A phenylalanine on one of the target's helices sits among the hydrophobic side chains of this binding site, which continues along a neighboring strand into an acidic loop. The target is an Actinomycetes protein of the sugar phosphate isomerase/epimerase family, possibly a single domain of it. All structures and outcomes here are computed, and none has been tested experimentally.

Target sequence: EFSGRPELPEESEACFYKSMEELLPVFEREGVHVAIDPHPDDFVEEGLAAWRVIRGLNSPNVGMVYVASHTFHMKDAPLDIMRAAGDRLRVVHVSDTLNHHASHGLRYITNPPGNAVRVHQHLKIGDGEVNWDEFFGGLKEIGFLDSPDTVMCSSVFAEDESAADVARFQLETMEKYVAQAG

Starting minibinder, 92 residues: MSKLLAKGENYRIIEDDEGIFIIIRAKSEDSHPKDEVEAVEKVFRYVRENGIKPYILIIKIFDEKGRLLLSLKADAIELSDKSMLMTLSPVN

The predicted pose of the binder on its target:
Amino acid sequence: EFSGRPELPEESEACFYKSMEELLPVFEREGVHVAIDPHPDDFVEEGLAAWRVIRGLNSPNVGMVYVASHTFHMKDAPLDIMRAAGDRLRVVHVSDTLNHHASHGLRYITNPPGNAVRVHQHLKIGDGEVNWDEFFGGLKEIGFLDSPDTVMCSSVFAEDESAADVARFQLETMEKYVAQAG
Amino acid sequence: MSKLLAKGENYRIIEDDEGIFIIIRAKSEDSHPKDEVEAVEKVFRYVRENGIKPYILIIKIFDEKGRLLLSLKADAIELSDKSMLMTLSPVN
Repeated sequence: EFSGRPELPEESEACFYKSMEELLPVFEREGVHVAIDPHPDDFVEEGLAAWRVIRGLNSPNVGMVYVASHTFHMKDAPLDIMRAAGDRLRVVHVSDTLNHHASHGLRYITNPPGNAVRVHQHLKIGDGEVNWDEFFGGLKEIGFLDSPDTVMCSSVFAEDESAADVARFQLETMEKYVAQAG
Repeated sequence: MSKLLAKGENYRIIEDDEGIFIIIRAKSEDSHPKDEVEAVEKVFRYVRENGIKPYILIIKIFDEKGRLLLSLKADAIELSDKSMLMTLSPVN
């Protein structure tokens, strides 16, 4: 059981909608844009489910985050998620991950003994199984790469490598894929 | 280690190395949004007045029996000189 996970899922979901109903006008007034991040073991885990939540909130300030590490192992294909969110896809994290189906059901990097927190795999481009040509092609298709209002992050966690070296590799590789897509 | 930034009747705002926390003890299931809006507005003023960007905002809402109802984590970054982008994760 994860630390901080709500004990009452139905009530947690209702609480979330009540919070958003009152906060979204404040965010709009203050110039704060919001992007929902579907995440394993939360009440919204899957990409298309997250899109339905975003649609239900019905606010121009609410968009979506796509992080392959969070949803790659699930049934919704990356392109389907991207197409559903369309111009509401505001943030992508370019981090690679293994396909949990090919890993015989493993979803997370195993924590060291004594640590209850599970850690998603956030690997360098090429160290996992994401089809990056298809990924960037999808981003181009929906207008993400041409929009001034989107953010692309290199969300990589590599404790055994220099942070500077990883950041340089990610930037250069992301720039290459963006250029190739168009 | 932690610093109390503000408090209200049913909430506290605390800052530490991990981020800014809004901690709400709701008196009833429907009561937290007023406290939440008030607390968020105080955080927005605080970060704006002190030039804090980026920042992490964590909102934890507990019911009157102390059970966790909702935990939201927001990674806030500057999108332009007049706007911010928050990526919300409803998990710690």

That phenylalanine is the target's Phe16, touched by Leu70 and Leu72 of the binder's fifth strand. The binder's first helix lies along the same target helix, while its sixth strand pairs with the target's backbone from Gly31 to Asp37. Each round edits the template, meaning the best binder so far.

Round 1 introduces Pro33→Leu/Pro90→Ile, and this binder should bind more avidly than the starting template. In the first helix, Leu33 keeps proline's contacts with the target's Lys18 and Glu22. On the sixth strand, Ile90 still touches the target's Phe43, but adds a backbone hydrogen bond to it and reaches Phe16. Proline has no amide hydrogen to donate, so replacing it plausibly extends the strand pairing, though either edit could contribute. Both are carried forward.

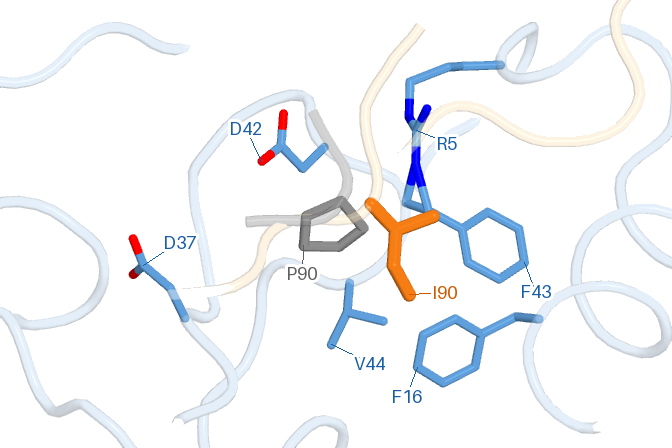
Pro90→Ile near the target's Phe16 and Phe43, with the old side chain gray, the new one orange and target residues blue. Each close-up shows one of several predicted models, with close polar atoms joined by dashes; only those that persist from model to model count as bonds in the text.

If we introduce Ser83→Thr/Thr87→Ser in round 2, what we expect to see is steady binding. Both lie on the sixth strand. Thr83 gains contact with the target's His33, while Ser87, lacking threonine's methyl group, nearly lets go of the target's Asp37 and Val65. The changes may cancel, or both may matter little. The template stays.

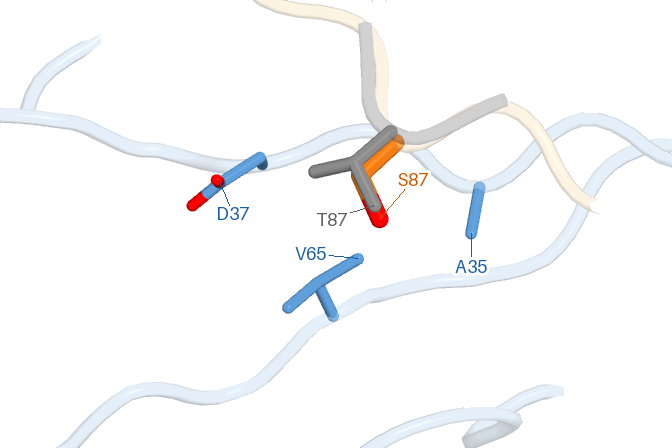
Thr87→Ser beside the target's Ala35, Asp37 and Val65.

With the template as the baseline, Asp30→His/Leu88→Arg in round 3 keeps predicted affinity about level. In the loop before the first helix, His30 loses aspartate's salt bridge to the target's Lys18. Arg88 gives up leucine's packing on the target's Met20, Val34 and Ile36 and its backbone bonds, instead forming a salt bridge with Asp42 and a hydrogen bond to His39. The binder shifts, apparently trading hydrophobic contacts for polar ones, and neither edit is kept.

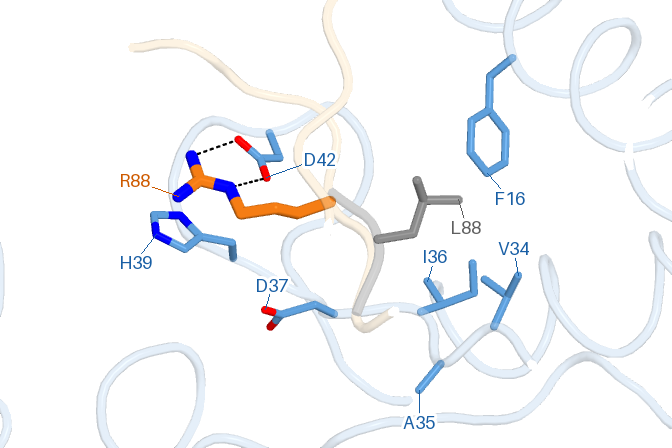
Leu88→Arg among the target's Val34, Ile36, His39 and Asp42.

When Glu36→Leu/Leu69→Lys is introduced in round 4, the modelled complex is about as tight as before. In the first helix, Leu36 still rests on the target's Ser19 and Leu23 without glutamate's hydrogen bond, although the binder's His32 now bonds to Ser19. On the fifth strand, Lys69 retains the backbone bond to the target's Ser12, which needs no particular side chain. The template is unchanged.

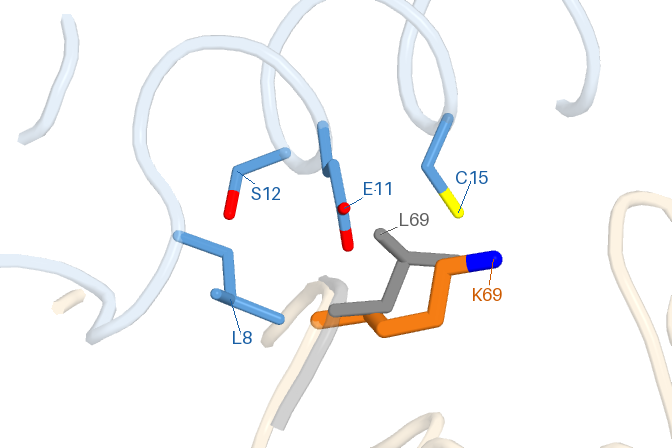
Leu69→Lys near the target's Glu11, Ser12 and Cys15.

In round 5, the Val40→Ile/Leu70→Met/Asn92→Asp variant's predicted affinity decreases. Ile40, in the first helix, adds the target's Phe27 to its contact with Leu23, and Met70 keeps Cys15 and Phe16. The terminal Asp92, like asparagine, only grazes the target's Arg5 and Pro6. These contacts do not explain the decline, and the edits are dropped.

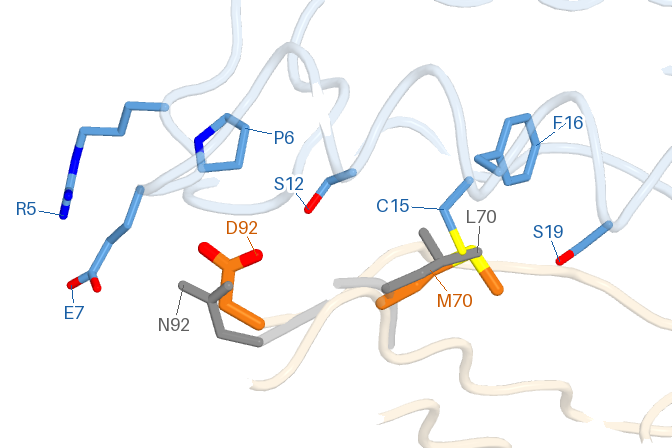
Asn92→Asp and Leu70→Met with the target's Arg5, Pro6, Cys15 and Phe16.

Round 6 brings Glu36→Asp/Leu72→Ile/Thr87→Val, and this binder should bind far less avidly than the template. The shorter Asp36 loses the hydrogen bond to the target's Ser19 and puts negative charge near Glu22. Ile72 slips almost clear of the target's Phe16, and Val87 keeps Val65 but loses Asp37. Since round 4 tolerates losing that hydrogen bond, repulsion and poorer coverage of Phe16 are likelier causes.

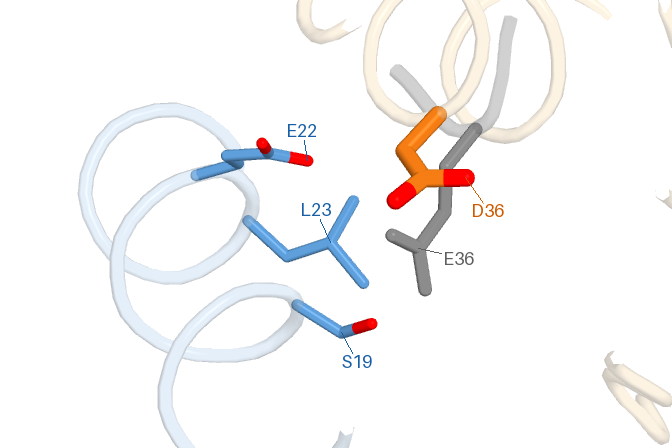
Glu36→Asp beside the target's Ser19, Glu22 and Leu23.

If we introduce Val37→Leu/Ile59→Phe/Ile90→Phe in round 7, we expect looser binding. Leu37, in the first helix, moves from the target's Glu22 to Val26, and Phe59, on the fourth strand, finds no lasting partner. Phe90 spreads onto the target's Ile36, Asp42 and Val44 but loses the backbone bond to Phe43. Broader contact may not repay disturbed strand pairing.

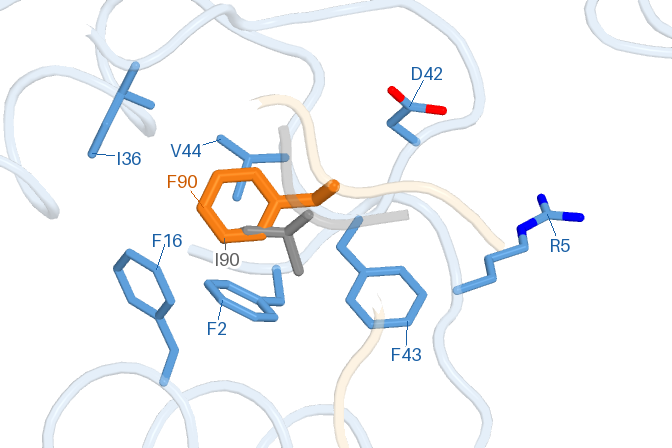
Ile90→Phe among the target's Phe16, Ile36, Phe43 and Val44.

Against the same template, Leu70→Val/Ser83→Thr/Ile90→Phe in round 8 lowers predicted affinity. The shorter Val70 touches the target's Cys15 but no longer Phe16. Phe90 again loses the backbone bond to the target's Phe43, this time bonding to Asp42. Thr83 meets the target's His33 as in the neutral round 2, so suspicion falls on the other two edits.

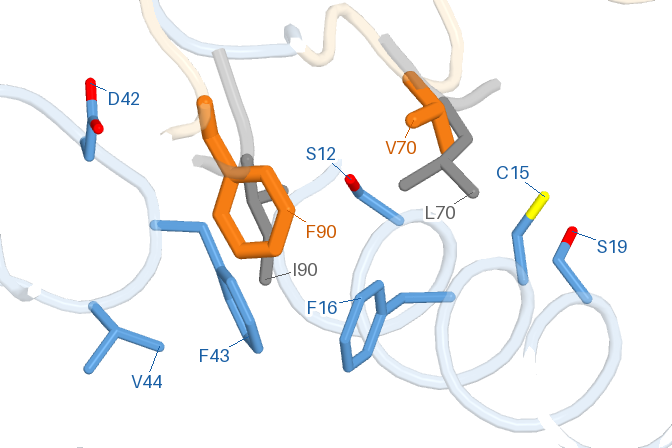
Ile90→Phe and Leu70→Val around the target's Cys15, Phe16, Asp42 and Phe43.

When Asp30→Met/Ser89→Tyr/Val91→Gln is introduced in round 9, the modelled complex is tighter. Met30 exchanges a salt bridge for packing on the target's Ala14 and Lys18. On the sixth strand, where serine hardly reached the target, Tyr89 lies against Asp37 and His39 and hydrogen-bonds to Asp37. Gln91, just past the strand, settles on the target's Asp42, and the binder's Ile90 gains packing on Ile36 and Val44 and a backbone bond to Val44. Longer polar side chains seem to suit this acidic loop, though no edit is tested alone. All three enter the template.

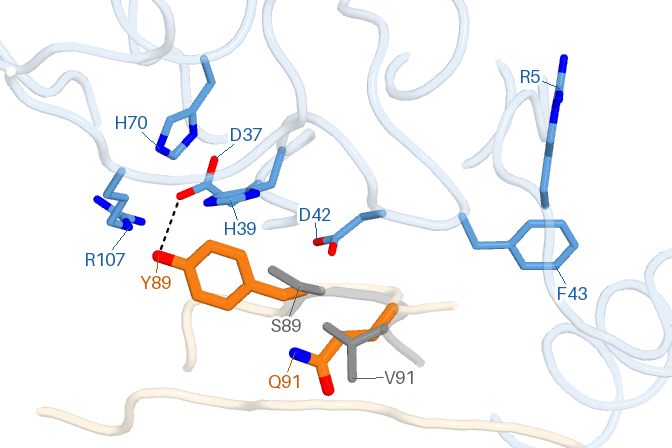
Ser89→Tyr and Val91→Gln near the target's Asp37, His39 and Asp42.

In round 10, the Arg48→Tyr/Thr87→Val variant's predicted affinity is maintained relative to this new template. Tyr48, in the first helix, loses arginine's salt bridge to the target's Glu30 and finds no replacement. Val87 touches the target's Val65 as well as Asp37. The salt bridge appears dispensable in this combination, and the template stays.

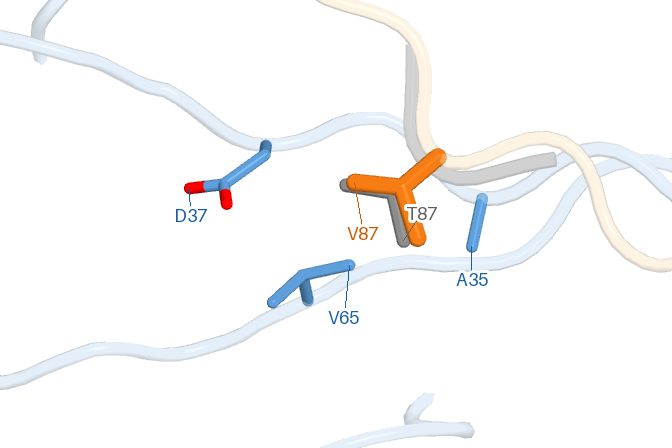
Thr87→Val beside the target's Ala35, Asp37 and Val65.

The binder with Val40→Ile/Leu70→Ile/Ile90→Leu, in round 11, should bind less avidly than the template. Ile40 again reaches the target's Phe27, but Ile70 loses Phe16, as valine did. Leu90 keeps isoleucine's packing partners yet drops the backbone bond to the target's Val44. Branching next to the backbone may therefore suit position 90 and hinder position 70, although the effects cannot be separated.

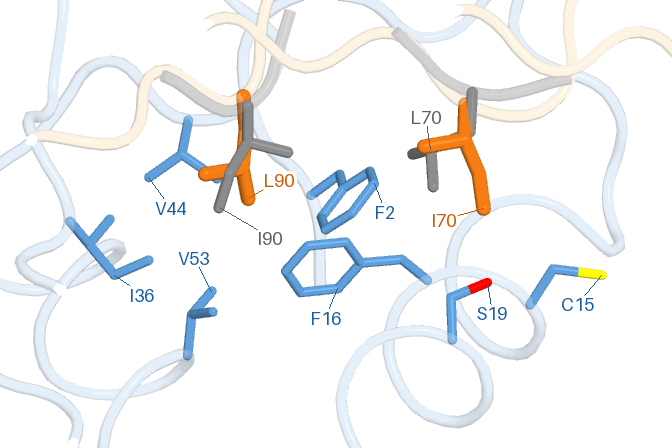
Ile90→Leu and Leu70→Ile with the target's Cys15, Phe16, Ile36 and Val44.

If we introduce His32→Trp/Glu36→Tyr in round 12, we expect much looser binding. In the first helix, Trp32 adds the target's Ser19 to its contact with Cys15, while Tyr36 touches Ser19 and Leu23 without a hydrogen bond. Farther away, the binder's Leu88 leaves the target's Met20, and Ile90 loses its bond to Val44. Two bulky rings between the helices may unseat the rest of the interface.

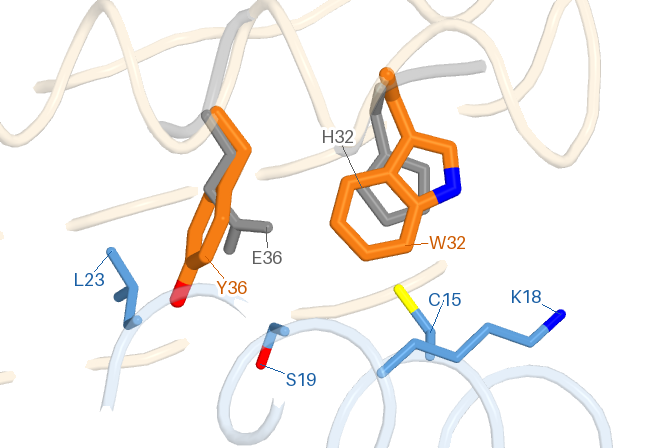
Glu36→Tyr and His32→Trp facing the target's Cys15, Ser19 and Leu23.

With the template as the baseline, Val37→Phe/Leu72→Glu in round 13 sharply lowers predicted affinity. Phe37 shifts from the target's Glu22 to Val26, as leucine did. Glu72 scarcely touches the target's Phe16, replacing a hydrophobic partner with a charge that is costly to bury. This echoes the lost contact in round 6, but the larger residue at binder position 37 may share the blame.

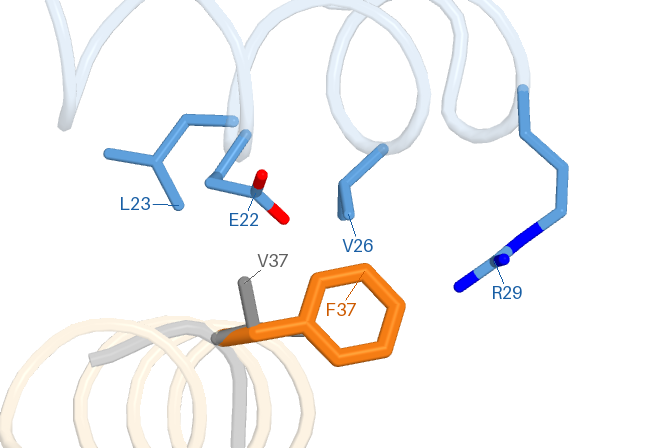
Val37→Phe near the target's Glu22, Leu23 and Val26.

When Arg48→Gln/Asp63→Glu is introduced in round 14, the complex is predicted to be far weaker, and no reliable binding arrangement emerges. In the template, Arg48 pairs with the target's Glu30, and the loop residue Asp63 only brushes the target's Leu8. Round 10 gives up that salt bridge without apparent cost, so the contacts leave this result unexplained.

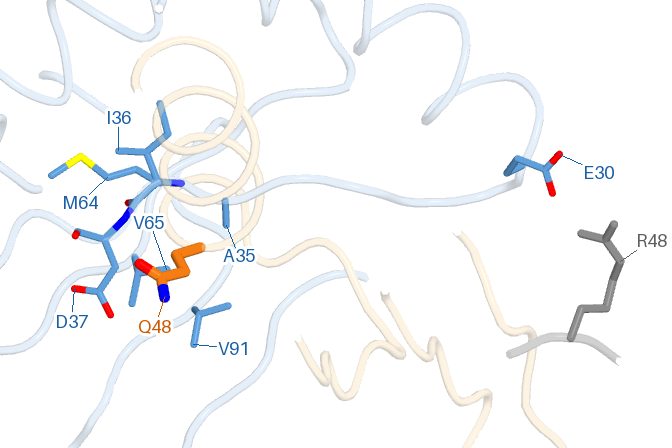
Arg48→Gln, with the variant overlaid on the template's pose and the target's Glu30 among the residues drawn.

In round 15, the Leu70→Pro/Met84→Tyr variant's predicted affinity decreases steeply. Pro70 abandons the target's Cys15 and Phe16 for Ser12, and proline also tends to disrupt strands. Tyr84, on the sixth strand, preserves the backbone bonds to the target's Gly31 and His33 and adds contact with Val32. The proline is thus the likelier cause.

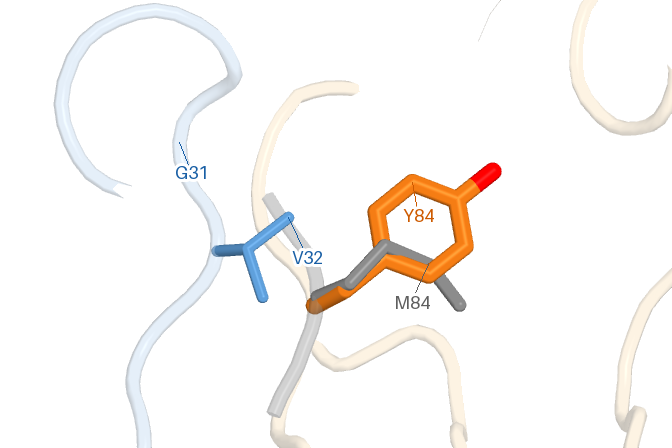
Met84→Tyr beside the target's Gly31 and Val32.

Round 16 introduces Glu41→Gln/Leu69→Ala/Leu70→Phe, and this binder should bind far less avidly than the template. Neutral Gln41, in the first helix, loses the salt bridge to the target's Arg29, and Ala69 loses the backbone bond to Ser12. Phe70 still touches the target's Cys15 and Phe16, but the binder's Leu72 loses Phe16, perhaps crowded out by the ring. Any of these losses could contribute.

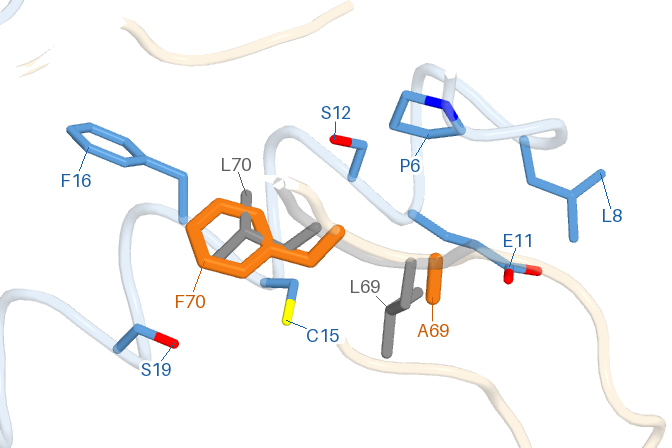
Leu70→Phe and Leu69→Ala near the target's Ser12, Cys15 and Phe16.

The best design is the round 9 template, carrying Asp30→Met/Pro33→Leu/Ser89→Tyr/Pro90→Ile/Val91→Gln. It is predicted to bind far better than the start, with a confidently modelled interface.

Final sequence: MSKLLAKGENYRIIEDDEGIFIIIRAKSEMSHLKDEVEAVEKVFRYVRENGIKPYILIIKIFDEKGRLLLSLKADAIELSDKSMLMTLYIQN

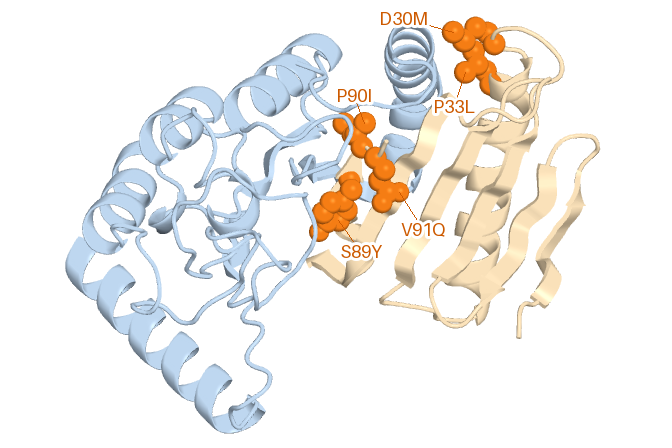
The whole final complex, with the target pale blue, the binder pale orange and side chains that differ from the start as orange spheres.

The predictions favor a binder that covers the target's Phe16 with aliphatic side chains: leucine at binder positions 70 and 72, and isoleucine at 90. Every variant replacing one of these fares worse, though always alongside other edits. They also favor extended backbone pairing, from the binder's Met84, Met86 and Leu88 on the target's strand to Ile90 on its Phe43 and Val44. At the acidic loop, long, uncharged polar residues such as the binder's Tyr89 and Gln91 are preferred.

Against the target's helix, the favored binder has Met30 and Leu33, compact valines at 37 and 40, and glutamate or leucine at 36, and it keeps Glu41 paired with the target's Arg29. Binder positions 83 and 87 appear more forgiving. The predictions argue against bulky aromatics between the helices, a short acidic side chain near the target's Glu22, charge beside its Phe16, and proline in the binder's contacting strands.